# A nanobody against the InsH transposase N-terminal domain

A glutamate stood out on one helix of the target, a bacterial transposase InsH N-terminal domain-containing protein: the starting nanobody laid both a tyrosine and a glutamine against it. All structures and binding outcomes here were computed, and none were measured.

Target sequence: MRPPTWNPPIKLSGQEQIVAKRIRKAKLFLFLREIRHELFDEQFQQELTNLLFKDSTMGKCPVAPAQIALAIILQAYTGVSDDEVIEAMVMDRRWQLVLDCLDCEQAPFGKGTLVRFRAALIAGGGDQRLIEQTIEQAEQLQGYNARSLKPFPKI

Starting nanobody, the first parent sequence: QVQLVESGGGSVQAGGSLRLSCAASGYTSDIEYTAWFRQAPGKGDERVAVIKPSDGSTNYADSVKGRFTISQDNAKNTVYLQMNSLKPEDTALYYCASRDKYDDTYQFGNWGQGTQVTVSS

This is the structural model for those sequences.
């Protein structure tokens, strides 16, 4: 069974607006929330899905690959561990804003899924493309300092 | 506070044209960007076009380049989307949004209610 396409809303809900207004310095989260729909267009999401099915490393995945990929971008630029990613999805409203899981009681995916997806992404060469696309979006967003994004973050 | 009202939606045959309007009122001098978005049935939202009122610079989604033109009339506080060579795939709810100069969240904070565009083959 193919994983779902990720279609999170563009428009901020009232609760999302409150969270976004509270972010004073961590502009990475505001940037990613703004550009996630540009980064994960239908074509790119299809390519991510094809990487997973080609290798069959994920098996049956109920979670959209784009959501996991966005968490990997956050991890790469924040430097947190895999365990910290999973905890952040339930404890950190900034992560929840970006990943469309505000007030989640449970993380949308577990550490095993994160580890296996990263491995599939790297094996398919998708890790480099993911970072390149992210930097491209940063360069296009007026007012955002694209130079704040290191070109070779650890994935 | 900025209020946005869309108009100009409707039904048209493939190959036809429509012009959408986004009229702004309230603190319109605060607007840094105005954009058109669309949501097709069963699809995610798409940013179609963006204009910066201060210098007139524009940006377009690849799916509409060469067919759609965003423009403005600053005297009327109105932004237009001229849609030419319409295709059935352009069928969507179209809505405008604006981002204020002093909003450092990068988000579009003011949204219209939307206007339906239907393109039949």
């Amino acid at each position: 069974m193919r994983p779902p396409t990720w279609n999170p809303p563009i428009k901020l809900s009232g609760q999302e607006q409150i969270v976004a207004k509270r972010i004073r310095k961590a502009k990475l989260f505001l940037f990613l929330r703004e550009i996630r729909h540009e980064l994960f267009d239908e074509q790119f999401q299809q390519e991510l899905t094809n990487l997973l099915f080609k290798d069959s490393t994920m098996g049956k995945c109920p979670v959209a690959p784009a959501q996991i990929a966005l968490a990997i971008i956050l991890q790469a630029y924040t430097g947190v561990s895999d365990d910290e990613v999973i905890e952040a999805m339930v404890m950190d409203r900034r992560w929840q804003l970006v990943l469309d899981c505000l007030d989640c009681e449970q993380a949308p995916f577990g550490k095993g899924t994160l580890v296996r997806f990263r491995a599939a992404l790297i094996a398919g060469g998708g890790d480099q493309r993911l970072i390149e696309q992210t930097i491209e979006q940063a360069e296009q967003l007026q007012g955002y300092n694209a130079r704040s994004l290191k070109p070779f973050p650890k994935i | 506070q900025v209020q946005l009202v869309e108009s100009g939606g409707g039904s048209v045959q493939a190959g036809g044209s429509l012009r959408l309007s986004c009229a702004a009122s309230g603190y319109t001098s605060d607007i840094e960007y105005t954009a058109w978005f669309r949501q097709a049935p069963g699809k995610g939202d798409e940013r179609v076009a963006v204009i910066k009122p201060s210098d007139g610079s524009t940006n377009y989604a690849d799916s509409v380049k060469g067919r759609f033109t965003i423009s403005q009339d600053n005297a009327k506080n109105t932004v237009y989307l001229q849609m030419n060579s319409l295709k059935p795939e352009d069928t969507a709810l179209y809505y405008c949004a604006s981002r204020d100069k002093y909003d450092d969240t990068y988000q579009f904070g003011n949204w219209g209610q939307g206007t339906q565009v239907t393109v039949s083959s």

That glutamate was target E34, with residues numbered sequentially along each chain rather than by an antibody scheme. Every substitution was in the nanobody, and each mutant was compared with the parent sequence, the best design up to then.

## CDR3 and its neighbours

The first mutant combined Y33S, T105Y and Q107L. Y33 had rested on target Q142, T105 on target A20, K21 and L30, and Q107 on target L12 and E34, with a hydrogen bond to the L30 backbone. The predicted outcome for target engagement was a large loss. No reliable pose emerged, so the cause could not be located.

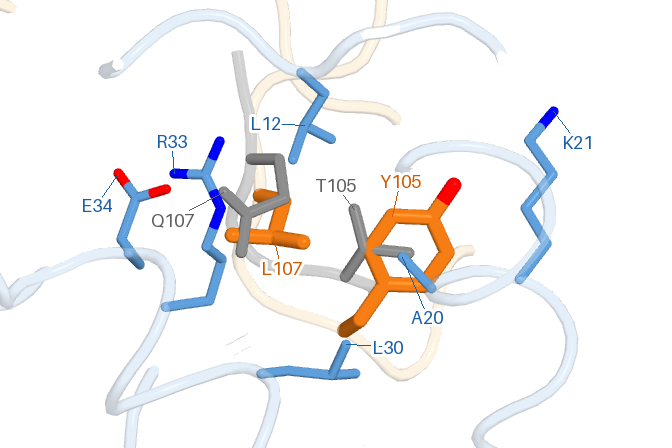
Q107L and T105Y near target L12, A20, K21, L30, R33 and E34, with old side chains gray, new ones orange and target residues blue. Dashes in these pictures mark polar contacts in a single prediction; the discussion ignores those that don't recur across predictions.

Y33P, R99S and F108H replaced the tyrosine on target Q142, an arginine hydrogen-bonded to that residue's backbone, and a phenylalanine grazing target E34. Predicted affinity was severely compromised. The complex could not be modelled with confidence; proline may have distorted CDR1, and serine lacked arginine's reach.

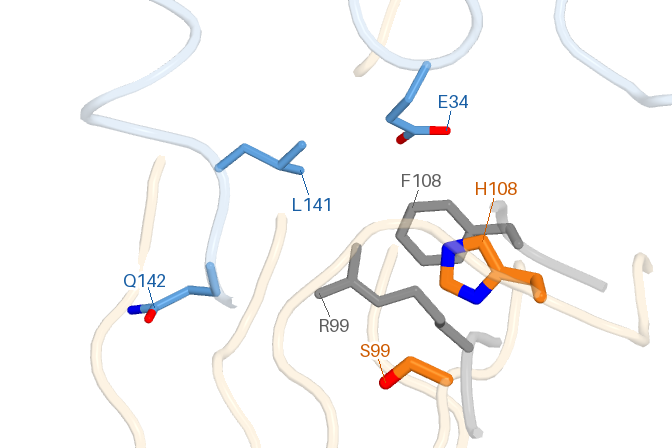
F108H and R99S, overlaid on the parent's pose, near target E34, L141 and Q142.

Q107L, F108Y and G109N changed the glutamine bonded to target L30, the phenylalanine beside target E34, and a glycine with no lasting contact. If tested, this mutant was expected to come out behind the parent sequence. L107 lay against target L12, R33 and E34, while Y108 and N109 only brushed the surface, and binder Y106 lost E34. Leucine could not make the glutamine's hydrogen bond, a plausible cost.

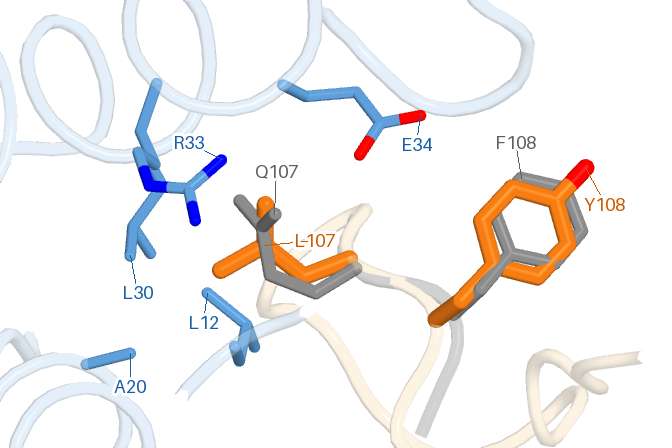
Q107L and F108Y near target L12, A20, L30, R33 and E34.

Y33H, R99E and Y106V altered both partners of target Q142 and a tyrosine spread across target K27, L30, E34, L141, G143 and Y144. In terms of predicted binding, this was a long step backward. No dependable pose resulted, though a new negative charge near target E34 may have contributed.

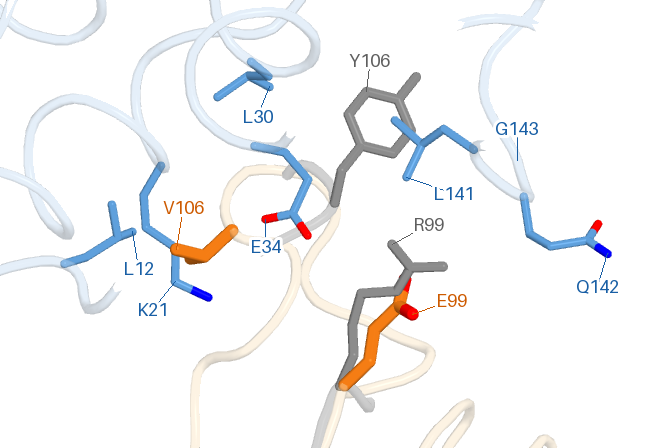
Y106V and R99E, overlaid on the parent's pose, near target L12, K21, L30, E34, L141, Q142 and G143.

T105L and Q107A replaced the threonine against target A20, K21 and L30 and the glutamine bonded to L30. In the model, they seemed to diminish affinity sharply. The nanobody's placement became uncertain, perhaps through crowding at 105 or loss of the polar anchor at 107.

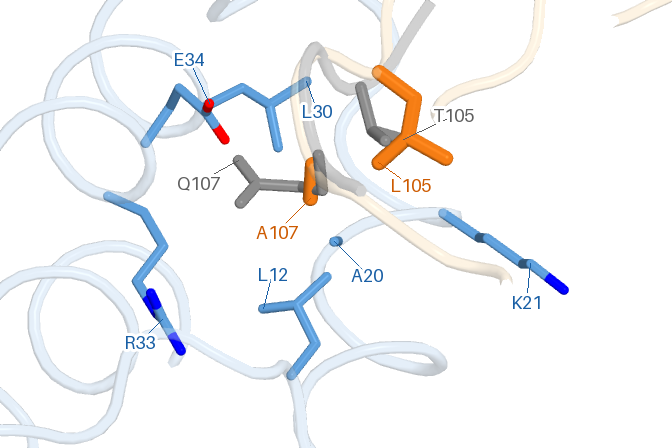
T105L and Q107A near target L12, A20, K21, L30, R33 and E34.

R99G and D103R removed the side chains that had bonded to the target Q142 backbone and formed a salt bridge with target K21. The computed outcome was a heavy loss, without a trustworthy pose. Arginine at 103 might have been repelled by the target's lysines.

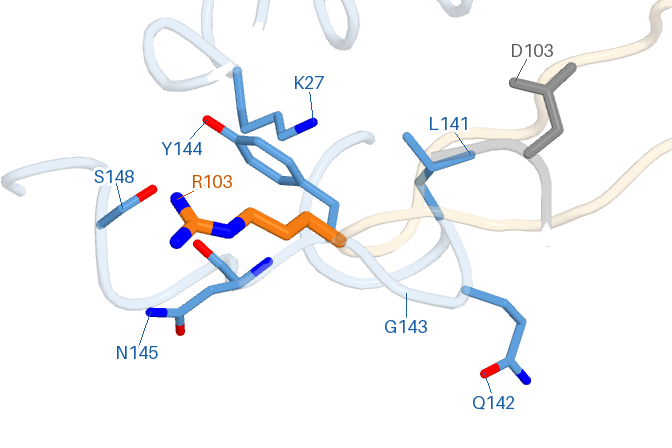
D103R, overlaid on the parent's pose, with target K27, L141, Q142, G143, Y144, N145 and S148.

D104P and Y106M replaced an aspartate held to target K27 by a salt bridge and a backbone hydrogen bond, and the tyrosine stretching from target K27 to Y144. Predicted affinity improved, and this mutant became the parent sequence. P104 touched the target lightly and M106 lay on target K27 and L30. Binder R99 gained a salt bridge with target E34, N59 a hydrogen bond to target Q140, and T105 contact with target L12, though it left L30. Proline may have stiffened CDR3 while the slimmer methionine opened access to E34, but their effects were not separated.

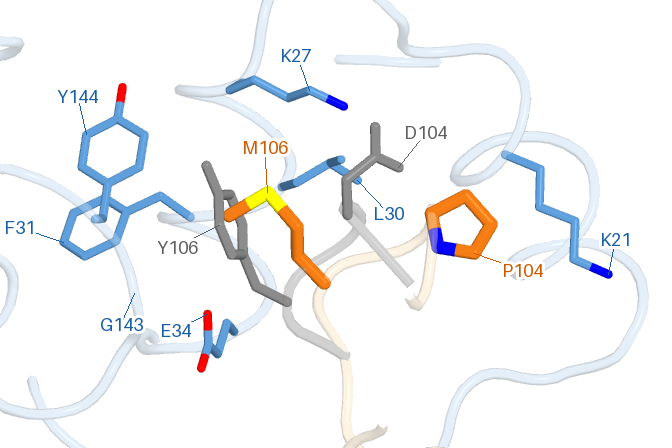
Y106M and D104P near target K21, K27, L30, F31, E34, G143 and Y144.

## CDR1, CDR2 and the target loop around Q142

Y33K and V50I changed two residues then resting on target L141, with Y33 also bonded to its backbone. The mutant was expected to test ahead of the parent sequence, and so replaced it. K33 formed a salt bridge with target E34, whereas I50 made no lasting contact. Added positive charge beside that glutamate was the likelier, though unisolated, reason.

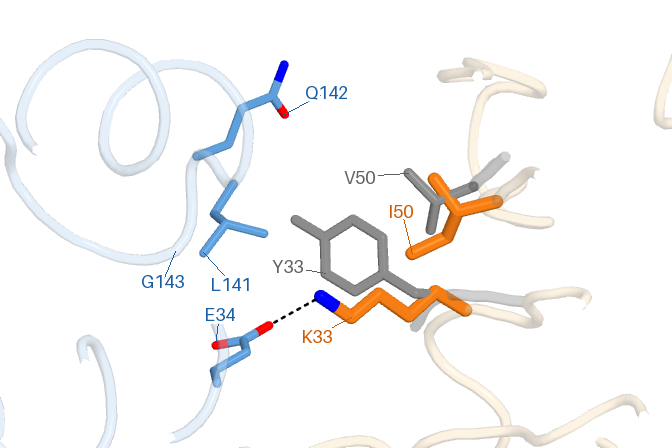
Y33K and V50I near target E34, L141, Q142 and G143.

N59L and P104M replaced residues that by then only grazed the target, N59 at Q140 and P104 at A20, K21, K27 and L30. For predicted binding, this was neither a gain nor a loss, and the parent sequence stayed. L59 settled against target Q140 while M104 remained peripheral, suggesting that the extra bulk added little.

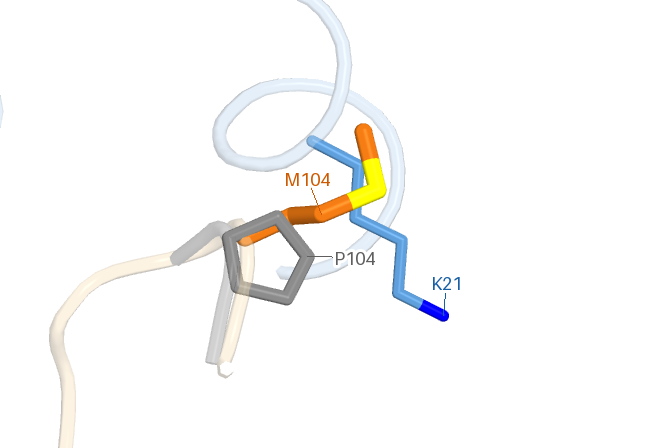
P104M near target K21.

K52V and R99W replaced a lysine skimming target L141 and Q142 and the arginine paired with target E34. They seemed to diminish modelled affinity greatly. V52 made no stable contact. W99 lay on target E34 and L141, but both its predecessor's and K33's salt bridges to E34 were gone, as was binder K43's to target E42. Aromatic packing apparently could not make up for charge pairing.

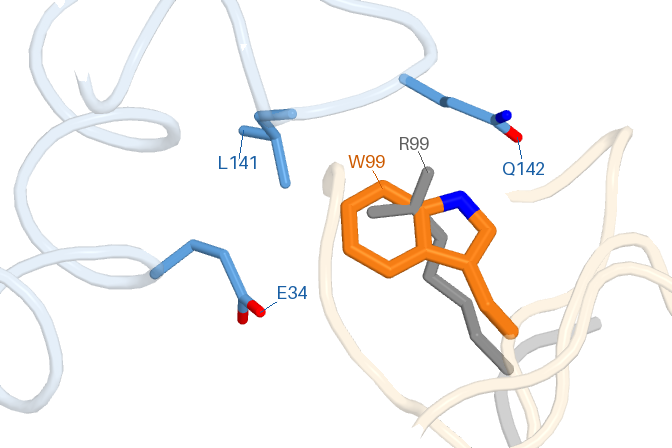
R99W near target E34, L141 and Q142.

T34I, K52Y and N59L changed a threonine without steady target contact, the lysine skimming target L141 and Q142, and the asparagine near target Q140. The predicted outcome was an improvement, making this the parent sequence. Y52 lay against target Q142 and bonded to its backbone, L59 covered target Q140 and L141, and I34 stayed off the interface. Binder D55 and S57 gained hydrogen bonds to Q142, and R47 to target Q137. Since N59L had appeared in a neutral mutant, Y52 plausibly mattered, perhaps in concert with L59.

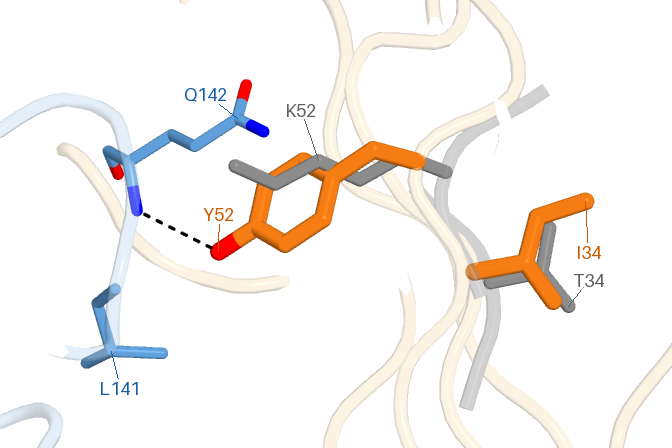
K52Y and T34I near target L141 and Q142.

## Across the CDR2 and CDR3 contacts

K33Y, L59N and M106Y restored starting residues in place of the lysine paired with target E34, the leucine on target Q140 and L141, and the methionine on target K27 and L30. Predicted affinity was badly compromised. Y33 hydrogen-bonded to E34, but N59 and Y106 held no steady contact, and binder R47, Y52 and S57 lost hydrogen bonds. The CDR2 network seemed to depend on support from other positions.

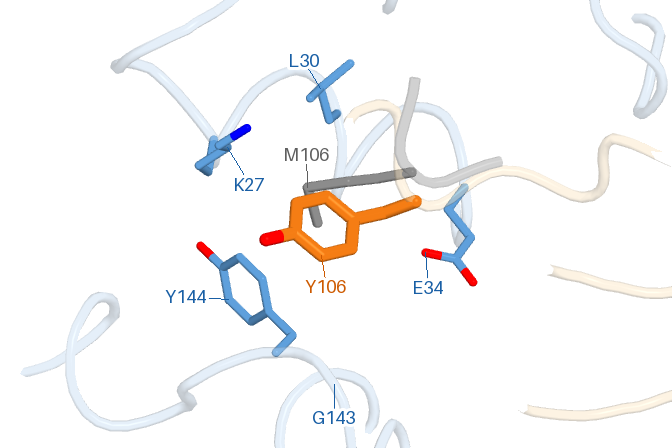
M106Y near target K27, L30, E34, G143 and Y144.

L59F and P104N replaced the leucine on target Q140 and L141 and the proline then resting on target K21. The mutant was expected to test behind the parent sequence. F59 kept only Q140, N104 touched lightly, and binder T105 lost target L12. A poorer fit of the ring or a looser CDR3 could have been responsible.

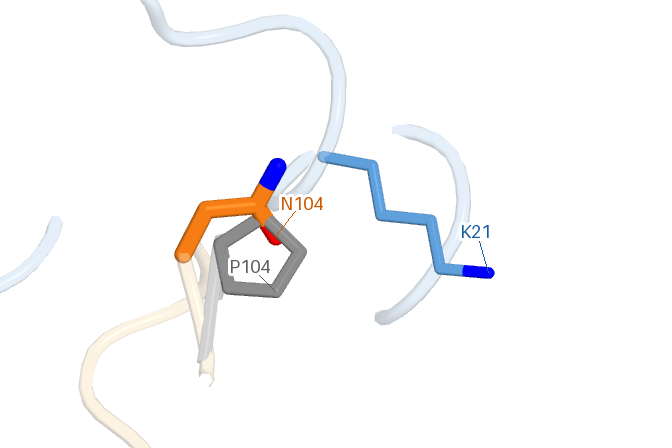
P104N near target K21.

T105L and M106Y enlarged the threonine on target L12, A20 and K21 and the methionine on target K27 and L30. In predicted binding, this was a major step backward. L105 traded L12 for L30 and Y106 regained its broad footprint, but the pose shifted, costing binder K43 and R47 contacts with target E42, E38 and Q137. Local packing apparently came at the framework's expense.

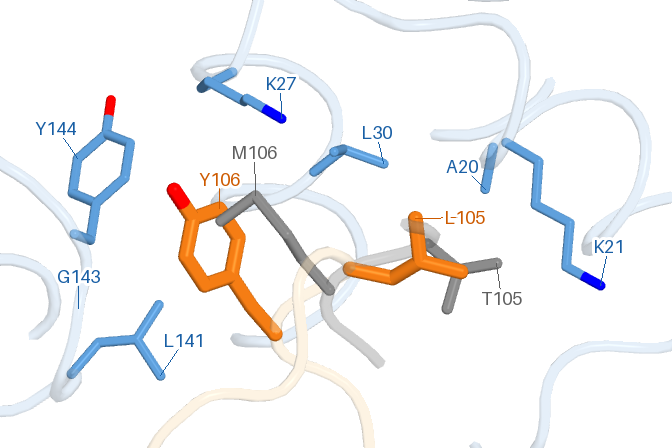
M106Y and T105L near target A20, K21, K27, L30, L141, G143 and Y144.

L59N and T105V replaced the leucine on target Q140 and L141 and the threonine on target L12, A20 and K21. They seemed to diminish computed affinity steeply. N59 disengaged and V105 made only glancing contacts. Binder E32 reached target Q142, but Y52, R47 and K43 lost polar links. Leucine may have been bracing CDR2, and since valine matches threonine in size, the hydroxyl may also have mattered.

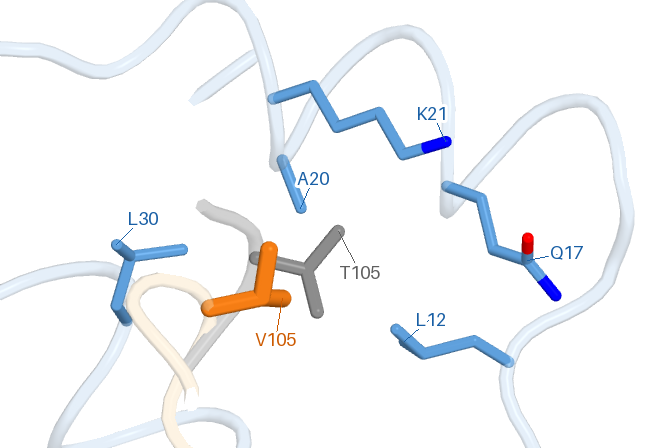
T105V near target L12, Q17, A20, K21 and L30.

Y52I and R99G removed the tyrosine bonded to target Q142 and the arginine paired with target E34. The predicted outcome was a loss. Neither replacement kept steady contact, and binder S57 released Q142, consistent with both side chains being too short to reach.

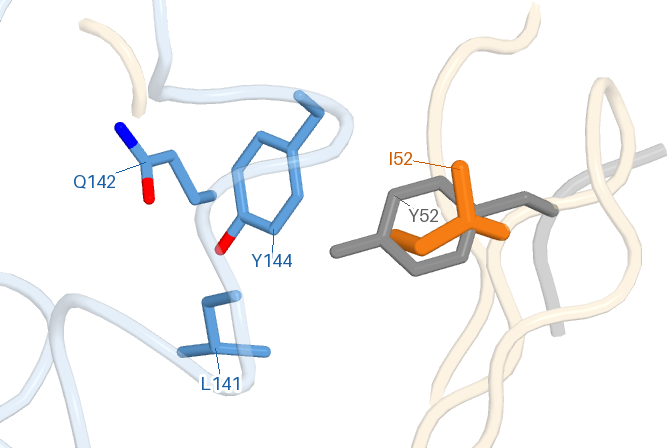
Y52I near target L141, Q142 and Y144.

## What the target wants from a binder

The best design carried Y33K, T34I, V50I, K52Y, N59L, D104P and Y106M. Its interface was confidently modelled, and its predicted binding far exceeded that of the starting nanobody.

Final sequence: QVQLVESGGGSVQAGGSLRLSCAASGYTSDIEKIAWFRQAPGKGDERVAIIYPSDGSTLYADSVKGRFTISQDNAKNTVYLQMNSLKPEDTALYYCASRDKYDPTMQFGNWGQGTQVTVSS

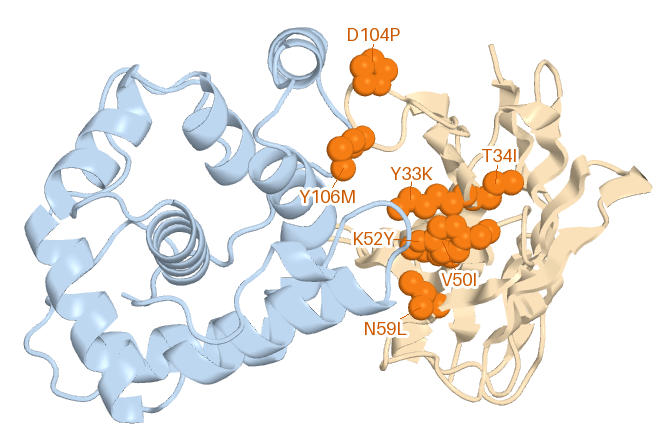
The final complex, with the target pale blue, the binder pale orange and side chains that differ from the start as orange spheres.

The predictions favored long, positive side chains at binder 33 and 99 facing target E34. Along the target's Q140 to Q142 stretch, they favored tyrosine at 52, hydrogen-bonding D55 and S57, and leucine at 59. In CDR3, they favored proline or methionine at 104, small polar threonine at 105, flexible methionine at 106 on target K27 and L30, and glutamine at 107 to bond with the L30 backbone. The framework, never substituted, supplied F37 and W111 against target I10, and K43 and R47 opposite target E42 and E38.

The predictions argued against removing the charge at 99, enlarging 105 or dropping its hydroxyl, placing a nonpolar residue at 107, and restoring asparagine at 59 or tyrosine at 106. Because every mutant carried several substitutions, these preferences remained inferences from combinations.